# Fitting an antibody to the strands and loops of ThiS

A site that sets hydrophobic strand residues beside a largely polar loop asks a binder to cover nonpolar side chains without stranding hydrogen-bonding groups. The sulfur carrier protein ThiS, from Bacteroidales, posed this problem for an antibody Fv.

Target sequence: MQVFINDKSFECAPGTTLHEVLAANAIPTGNIAIAVDFNVIPRPDWGKTVLQDGSKIIVIKAVQGG

Starting design: VH: QVQLVQSGAEVKKPGSSVKVSCKASGGTSSILVIHWVRQAPGQGLEWMGGILFVTGYTDYNQRFKGRVTITADESTSTAYMELSSLRSEDTAVYYCARLLNYSAKYNDRDYWGQGTLVTVSS VL: DIVMTQTPLSLSVTPGQPASISCRSSQSLLVSGGKSSLHWYLQKPGQSPQLLIYFASNRASGVPDRFSGSGSGTDFTLKISRVEAEDVGVYYCMQHLKMPATFGQGTKLEIK

This is the structural model for those sequences.
């Protein structure tokens, strides 16, 4: 299936979680938030969030470093 | 508390455009998502699109492809929905909404604007 | 698109009697953790929609406990244990798992 991270397409197996796709594509995860199809997914739930074919993942820089 | 206040009712001719504003107040979250939903008279609810303020990311219902443009001004916490090439079938109440999202570690709520009636007639 | 089908499309209920509304999705709404991305709204006459139930079974803040939601996956139910005059309006189920977000056709509840 295909998923999109910031408009770039990536292939993954059906049943792949948000955590797995971020790790497989070396997405830096420090000080970020993630939205999937406009749903903000809390970090504790990234490993439990099964992606859909066509899922749109947006990486959000949560707060500017102070 | 978040409040969503929309611009006033409009009467438009077919073929013109309308731009409805939605100002969010009482919150300045960097993760603000505003959705647009319309309701024709006596009909159900139809999602039009949404915007993630901090990135400017938008997505649209393909039923409106090419006619809907959603923008936001993060400095004023205001979203805009512009619908072009208006037809009589576009007569509806247009709502903006902050829908419940997955980050409900607090007792989050939906917040809806009051609605903006757009009437398209000759 | 995920199609949401509500039954019935209208109800006429004597005050104090129960009411039940069904919602079926064209595909599973399960997310991780056993939750379903299914939400119930009431639109009272002349008002904006208001959230009643989120994630199938959780009452939103300020919603009376006579409202309850149940179901998982594709089949969901909203129940009102004792209908009151203030419950009049149109009830919608909505999914927000996959874009576009989609609503059921609505169920109009009236008092006899």
């Amino acid at each position: 299936m295909q998923v999109f991270i910031n408009d770039k397409s990536f292939e993954c197996a059906p049943g792949t979680t948000l955590h797995e796709v971020l790790a497989a594509n070396a997405i830096p995860t420090g000080n970020i938030a993630i939205a999937v199809d406009f749903n903000v997914i809390p970090r504790p739930d990234w490993g439990k969030t099964v992606l859909q074919d066509g899922s749109k993942i947006i990486v959000i820089k949560a707060v500017q470093g102070g | 508390q978040v409040q969503l206040v929309q611009s006033g009712a409009e009467v438009k001719k077919p073929g013109s455009s309308v731009k409805v504003s939605c100002k969010a107040s009482g919150g300045t979250s960097s993760i603000l998502v505003i959705h647009w939903v319309r309701q024709a008279p006596g009909q159900g609810l139809e999602w039009m699109g949404g915007i993630l303020f901090v990135t400017g990311y938008t997505d649209y219902n393909q039923r409106f492809k090419g006619r809907v443009t959603i923008t936001a001004d993060e400095s004023t916490s205001t979203a805009y929905m512009e619908l072009s090439s208006l037809r009589s079938e576009d007569t509806a109440v247009y709502y903006c909404a902050r829908l419940l999202n997955y980050s409900a570690k607090y007792n989050d709520r939906d917040y809806w604007g009051q609605g903006t009636l757009v009437t398209v007639s000759s | 698109d995920i199609v949401m089908t509500q039954t019935p499309l209208s109800l006429s209920v004597t005050p104090g009697q129960p009411a039940s509304i069904s919602c079926r999705s064209s595909q599973s709404l399960l997310v991780s953790g056993g939750k379903s991305s299914l939400h119930w709204y009431l639109q009272k006459p002349g008002q904006s929609p208001q959230l009643l139930i989120y994630f199938a079974s959780n009452r939103a803040s300020g919603v009376p406990d006579r409202f309850s939601g149940s179901g998982s996956g594709t089949d969901f139910t909203l129940k009102i244990s004792r209908v009151e005059a203030e419950d009049v309006g149109v009830y919608y189920c909505m999914q927000h798992l996959k874009m576009p977000a989609t609503f059921g056709q609505g169920t109009k509840l009236e008092i006899k």

Antibody residues are marked HC (heavy chain) or LC (light chain) and numbered sequentially along each chain; unmarked residues belong to ThiS. All structures were computed, and changes in binding express how a structure predictor rated each interface, with nothing measured.

Initially, the heavy chain covered loop residues F38 and V40 and strand residues I58 and I60, while the light chain hydrogen-bonded to N39 and K48. Each step was made from, and compared with, the best design so far, called the working design.

## The polar rim and the strand face

Step 1 combined HC T58A in CDR-H2 with LC H96N and LC K98R in CDR-L3, and was predicted to impair binding. LC N96 kept its backbone hydrogen bond to N39 but lost the side-chain one, while LC R98 reached Q52 and the D53 backbone. HC position 58 only grazed F38 either way. The lost bond may have mattered, but was not isolated.

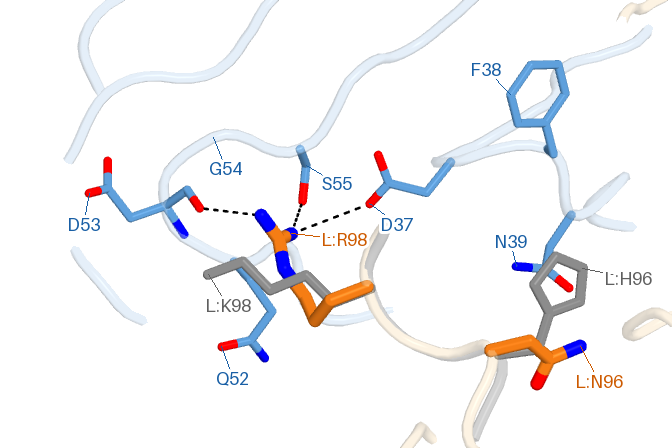
LC K98R and LC H96N near N39, Q52 and D53, with old side chains gray, new ones orange and target residues blue. Dashes in these pictures mark polar contacts in a single prediction; only those that persist from model to model count as bonds in the text.

In step 2, HC S30F in CDR-H1 and HC T58F lowered predicted affinity. HC F30 found a new contact with A62, and HC F58 remained marginal to F38, so the contacts left the decline unexplained.

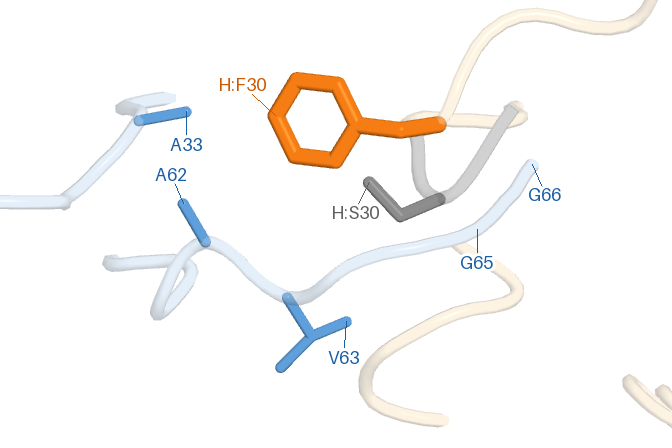
HC S30F near A62 and V63.

Step 3, LC S32Y in CDR-L1 with LC M99Y in CDR-L3, was also expected to impair binding. LC Y32 lay against K48 without serine's hydrogen bond to its backbone, and LC Y99 met D37 and F38 as methionine had. The added bulk brought no new partners.

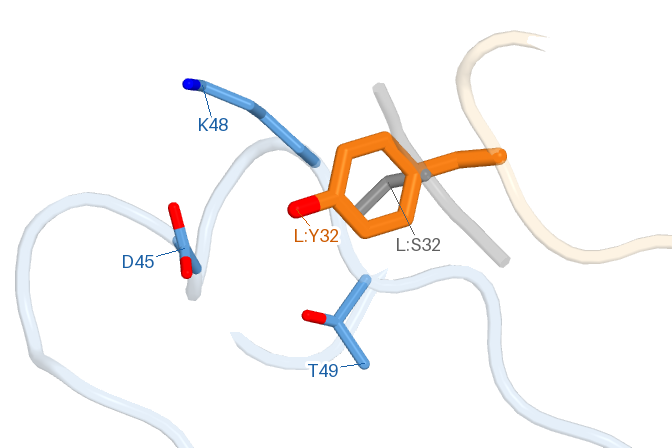
LC S32Y beside D45, K48 and T49.

Step 4 paired HC L52I in CDR-H2 with LC S32F, and predicted affinity was higher. Where leucine had touched I58 and I60, HC I52 touched F38 and I58, and HC T55 picked up I60. LC F32 rested on K48, suggesting that serine's hydrogen bond was dispensable. Both substitutions entered the working design, their separate contributions unknown.

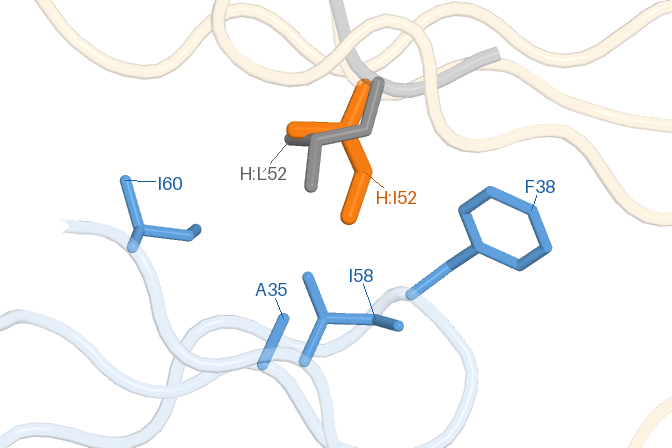
HC L52I among A35, F38, I58 and I60.

With HC I31Q in CDR-H1 and HC G50T in CDR-H2, step 5 gave much lower predicted affinity. The complex could not be modelled reliably. Plausibly, polar glutamine covered V40 and I60 poorly compared with isoleucine, or threonine crowded the space glycine had left beside F38.

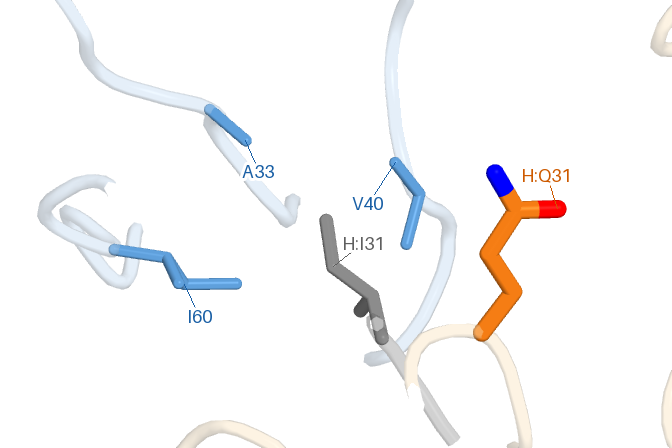
HC I31Q laid onto the earlier pose, near V40 and I60.

## Around the F38 loop

Step 6 introduced HC Y57D and HC D59N in CDR-H2 and HC Y102F in CDR-H3, and was predicted to impair binding severely. Its binding geometry was uncertain. The substitutions removed, respectively, a ring lying against F38 and I58, a charge paired with K56, and the hydroxyl of a residue touching N39 and I41; any could have contributed.

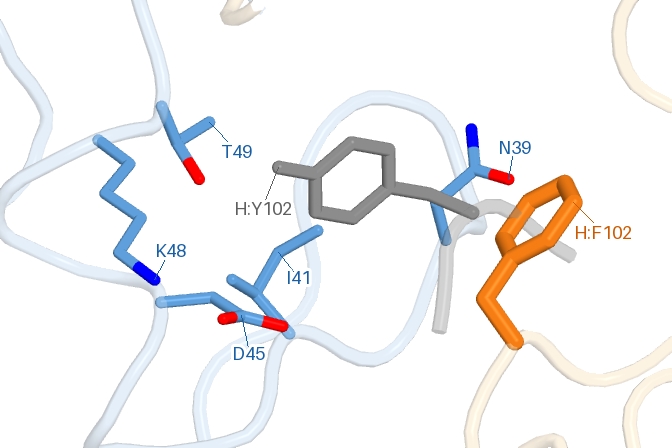
HC Y102F superimposed on the earlier pose, beside N39 and I41.

LC K98R alone, in step 7, left predicted affinity about level. Lysine had only brushed D53, whereas arginine lay against Q52. However, LC L97 lost Q52 and HC Y102 lost a backbone hydrogen bond to N39, perhaps offsetting the gain. Lysine was retained.

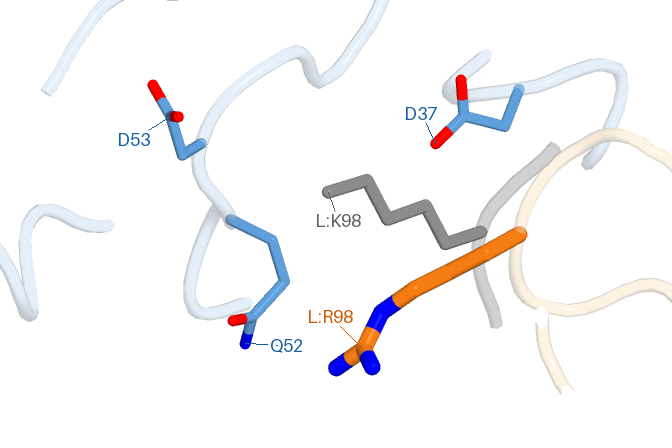
LC K98R near D37, Q52 and D53.

Step 8, HC V33I in CDR-H1, was predicted to improve binding and was carried forward. Both residues contacted F38, so isoleucine's extra carbon probably filled the space beside the ring more snugly. The gain came despite the same two losses elsewhere as in step 7.

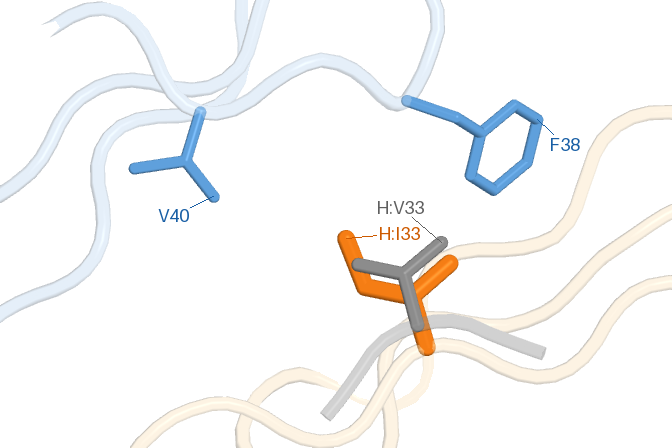
HC V33I beside F38 and V40.

In step 9, HC L100S in CDR-H3 made little predicted difference and was not kept. Leucine had scarcely reached N39, and serine had no stable partner. Contact with N39 shifted from HC N101 to LC H96, and LC L97 regained Q52.

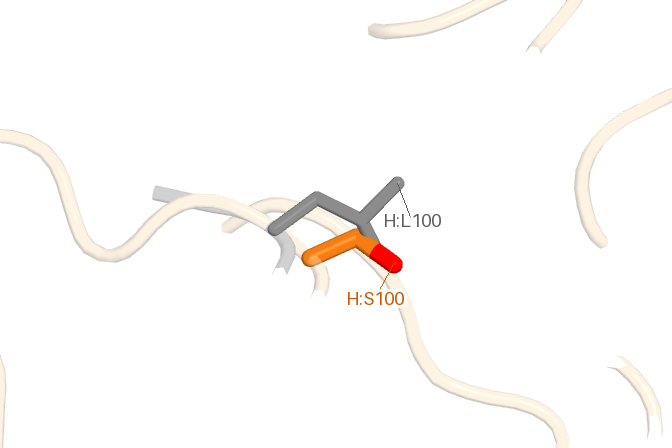
HC L100S, with no target residue close enough to draw.

## The CDR3 loops and their neighbours

Step 10 brought together HC S103D in CDR-H3, LC A56G in CDR-L2 and LC M99T, and predicted affinity rose. HC D103 kept serine's contact with P42 and added V40, including a hydrogen bond between backbones. Methionine had by then touched only F38; LC T99 also met D37 and hydrogen-bonded to K56, so a small hydroxyl side chain seemed to suit this charged border. LC position 56 made no lasting contact. All three joined the working design, with no way to apportion credit.

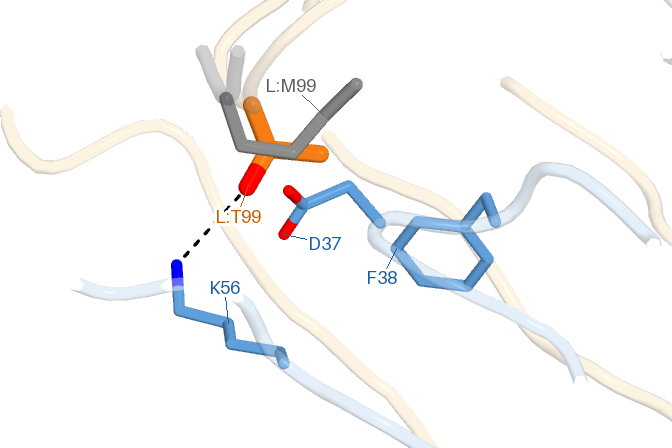
LC M99T among D37, F38 and K56.

HC Y102L, LC V31Y in CDR-L1 and LC K98R, combined in step 11, were predicted to impair binding. HC L102 still touched N39 and I41. LC Y31 engaged I41 and hydrogen-bonded to T49, which valine had only skimmed, and LC R98 traded Q52 for the D53 backbone. Losses nearby may have outweighed these gains: LC F32 left T49, LC L97 left Q52, and LC H96 lost its bond to the D37 backbone.

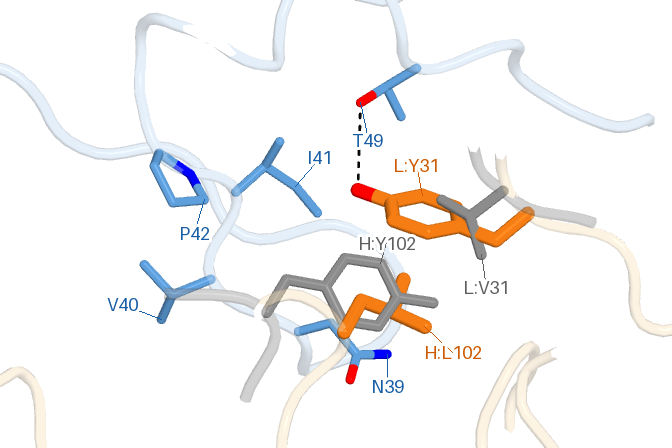
HC Y102L and LC V31Y around N39, I41 and T49.

Step 12, HC K105R in CDR-H3, left predicted binding essentially unchanged and was set aside. Neither basic side chain engaged ThiS consistently.

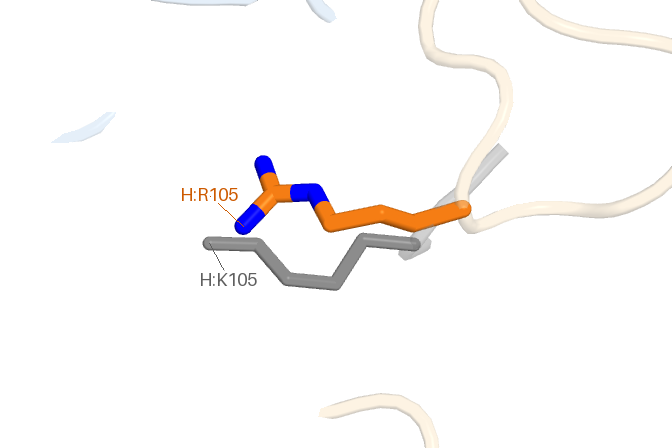
HC K105R, with no target residue in drawing range.

Step 13 repeated HC Y102L and LC K98R without LC V31Y, and predicted affinity was again lower. HC L102 gained a backbone hydrogen bond to N39 but lost I41. LC R98 formed a salt bridge with D37, while LC H96 again lost its bond there. Since LC K98R had been neutral earlier, losing the aromatic ring was the likelier cause, although the working design had since changed.

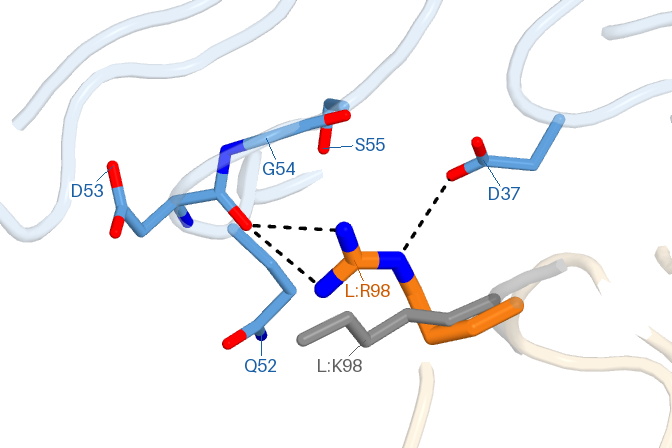
LC K98R beside D37, Q52 and D53.

In step 14, HC D108R in CDR-H3 and LC H96N had little effect on predicted affinity, and neither was adopted. HC position 108 had no steady partner with either charge. LC N96 gave up D37 and F38 but, unlike in step 1, held N39 through side chain as well as backbone, which may explain the tolerance.

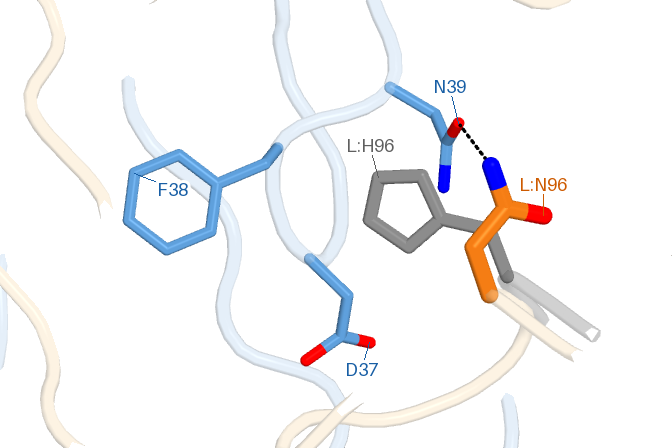
LC H96N alongside D37, F38 and N39.

HC D103A, step 15, was likewise predicted to be neutral, and aspartate stayed. Alanine kept P42 but lost V40, as did HC N101 and HC Y106. Apparently neither the carboxylate nor these V40 contacts was essential to the gain in step 10.

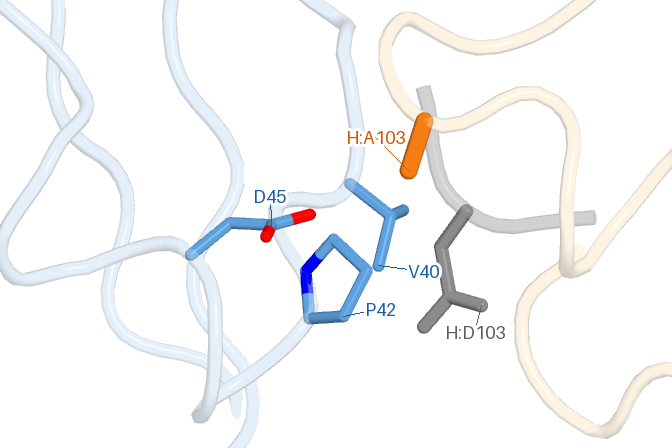
HC D103A near V40 and P42, with the old binder laid onto the new pose.

## CDR-H2 between F38 and I58

Step 16 combined HC I52Y with HC T58I and was predicted to impair binding. Tyrosine kept F38, I58 and I60, added A35 and hydrogen-bonded to the F38 backbone, while HC position 58 stayed peripheral. The contacts did not explain the result, though every variant replacing HC T58 fared worse, always alongside other substitutions.

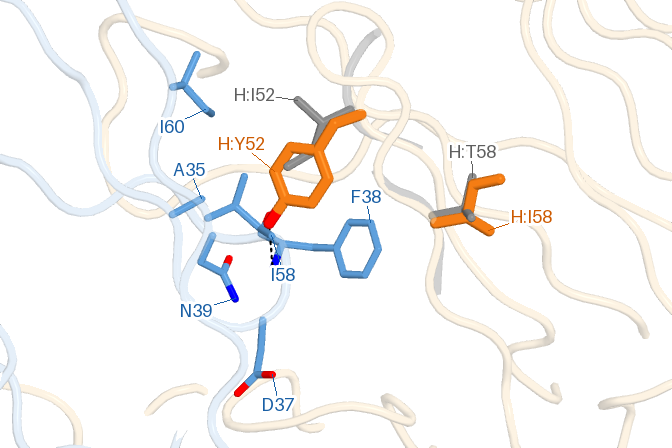
HC I52Y and HC T58I near target residues A35, F38, I58 and I60.

With HC Y57N alone in step 17, predicted affinity fell. Asparagine still reached I58 but not F38, which also lost contact with HC H35 and framework residue HC W47. The tyrosine ring therefore appeared to help seat F38 in its pocket.

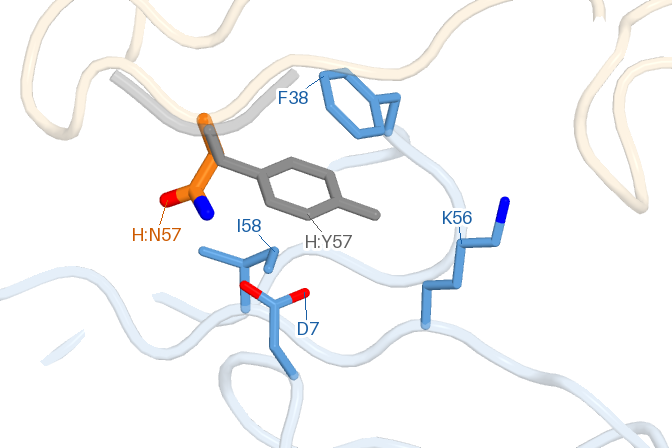
HC Y57N beside F38, K56 and I58.

Step 18, HC Y57L with HC D59Y, gave far lower predicted affinity. Leucine, too, kept I58 and lost F38, while HC Y59 touched F38 and K56 without aspartate's salt bridge. As in step 6, removing both ring and charge accompanied a steep decline.

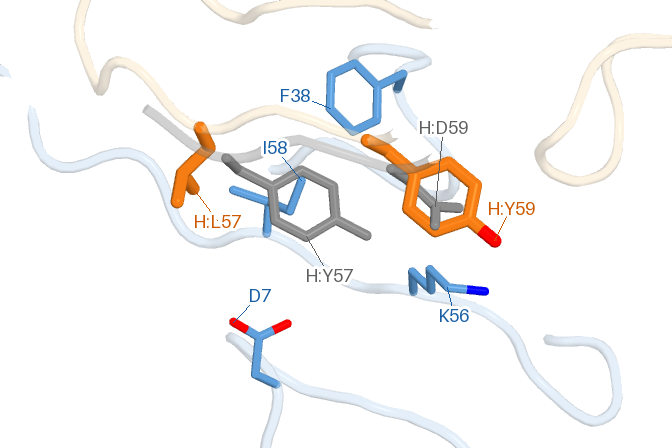
HC Y57L and HC D59Y around F38, K56 and I58.

## The interface as a whole

The working design from step 10 was the best overall, with far higher predicted affinity than the start. It carried HC V33I, HC L52I, HC S103D, LC S32F, LC A56G and LC M99T.

Final design: VH: QVQLVQSGAEVKKPGSSVKVSCKASGGTSSILIIHWVRQAPGQGLEWMGGIIFVTGYTDYNQRFKGRVTITADESTSTAYMELSSLRSEDTAVYYCARLLNYDAKYNDRDYWGQGTLVTVSS VL: DIVMTQTPLSLSVTPGQPASISCRSSQSLLVFGGKSSLHWYLQKPGQSPQLLIYFGSNRASGVPDRFSGSGSGTDFTLKISRVEAEDVGVYYCMQHLKTPATFGQGTKLEIK

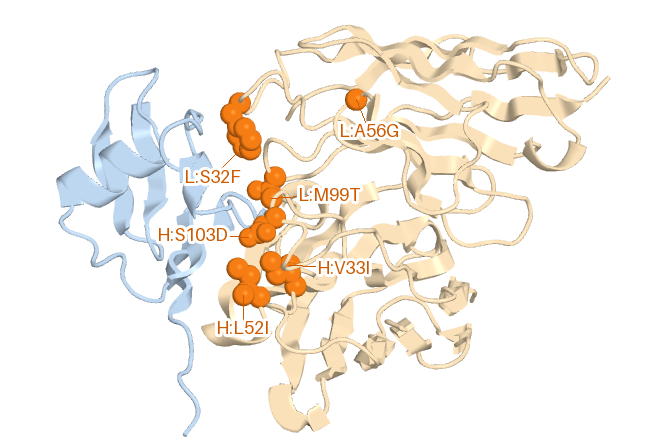
The final complex, with ThiS pale blue, the antibody pale orange and substituted side chains as orange spheres.

The predictions favored enclosing F38 and covering the neighbouring V40, I58 and I60. The clearest evidence supported isoleucine at HC position 33 and tyrosine at HC position 57. Combined substitutions pointed, less directly, to aliphatic HC I31 and HC I52, acidic HC D59 facing K56, aromatic HC Y102 and LC F32 along the rim, small polar LC T99, and a side chain at LC position 96 that hydrogen-bonds to N39.

The substitutions tried at HC positions 100, 105 and 108 offered no predicted benefit, and larger residues that merely added contacts were no assurance of one. Most strongly disfavored were making HC position 31 polar while enlarging HC G50, and giving up the HC Y57 ring together with the HC D59 charge.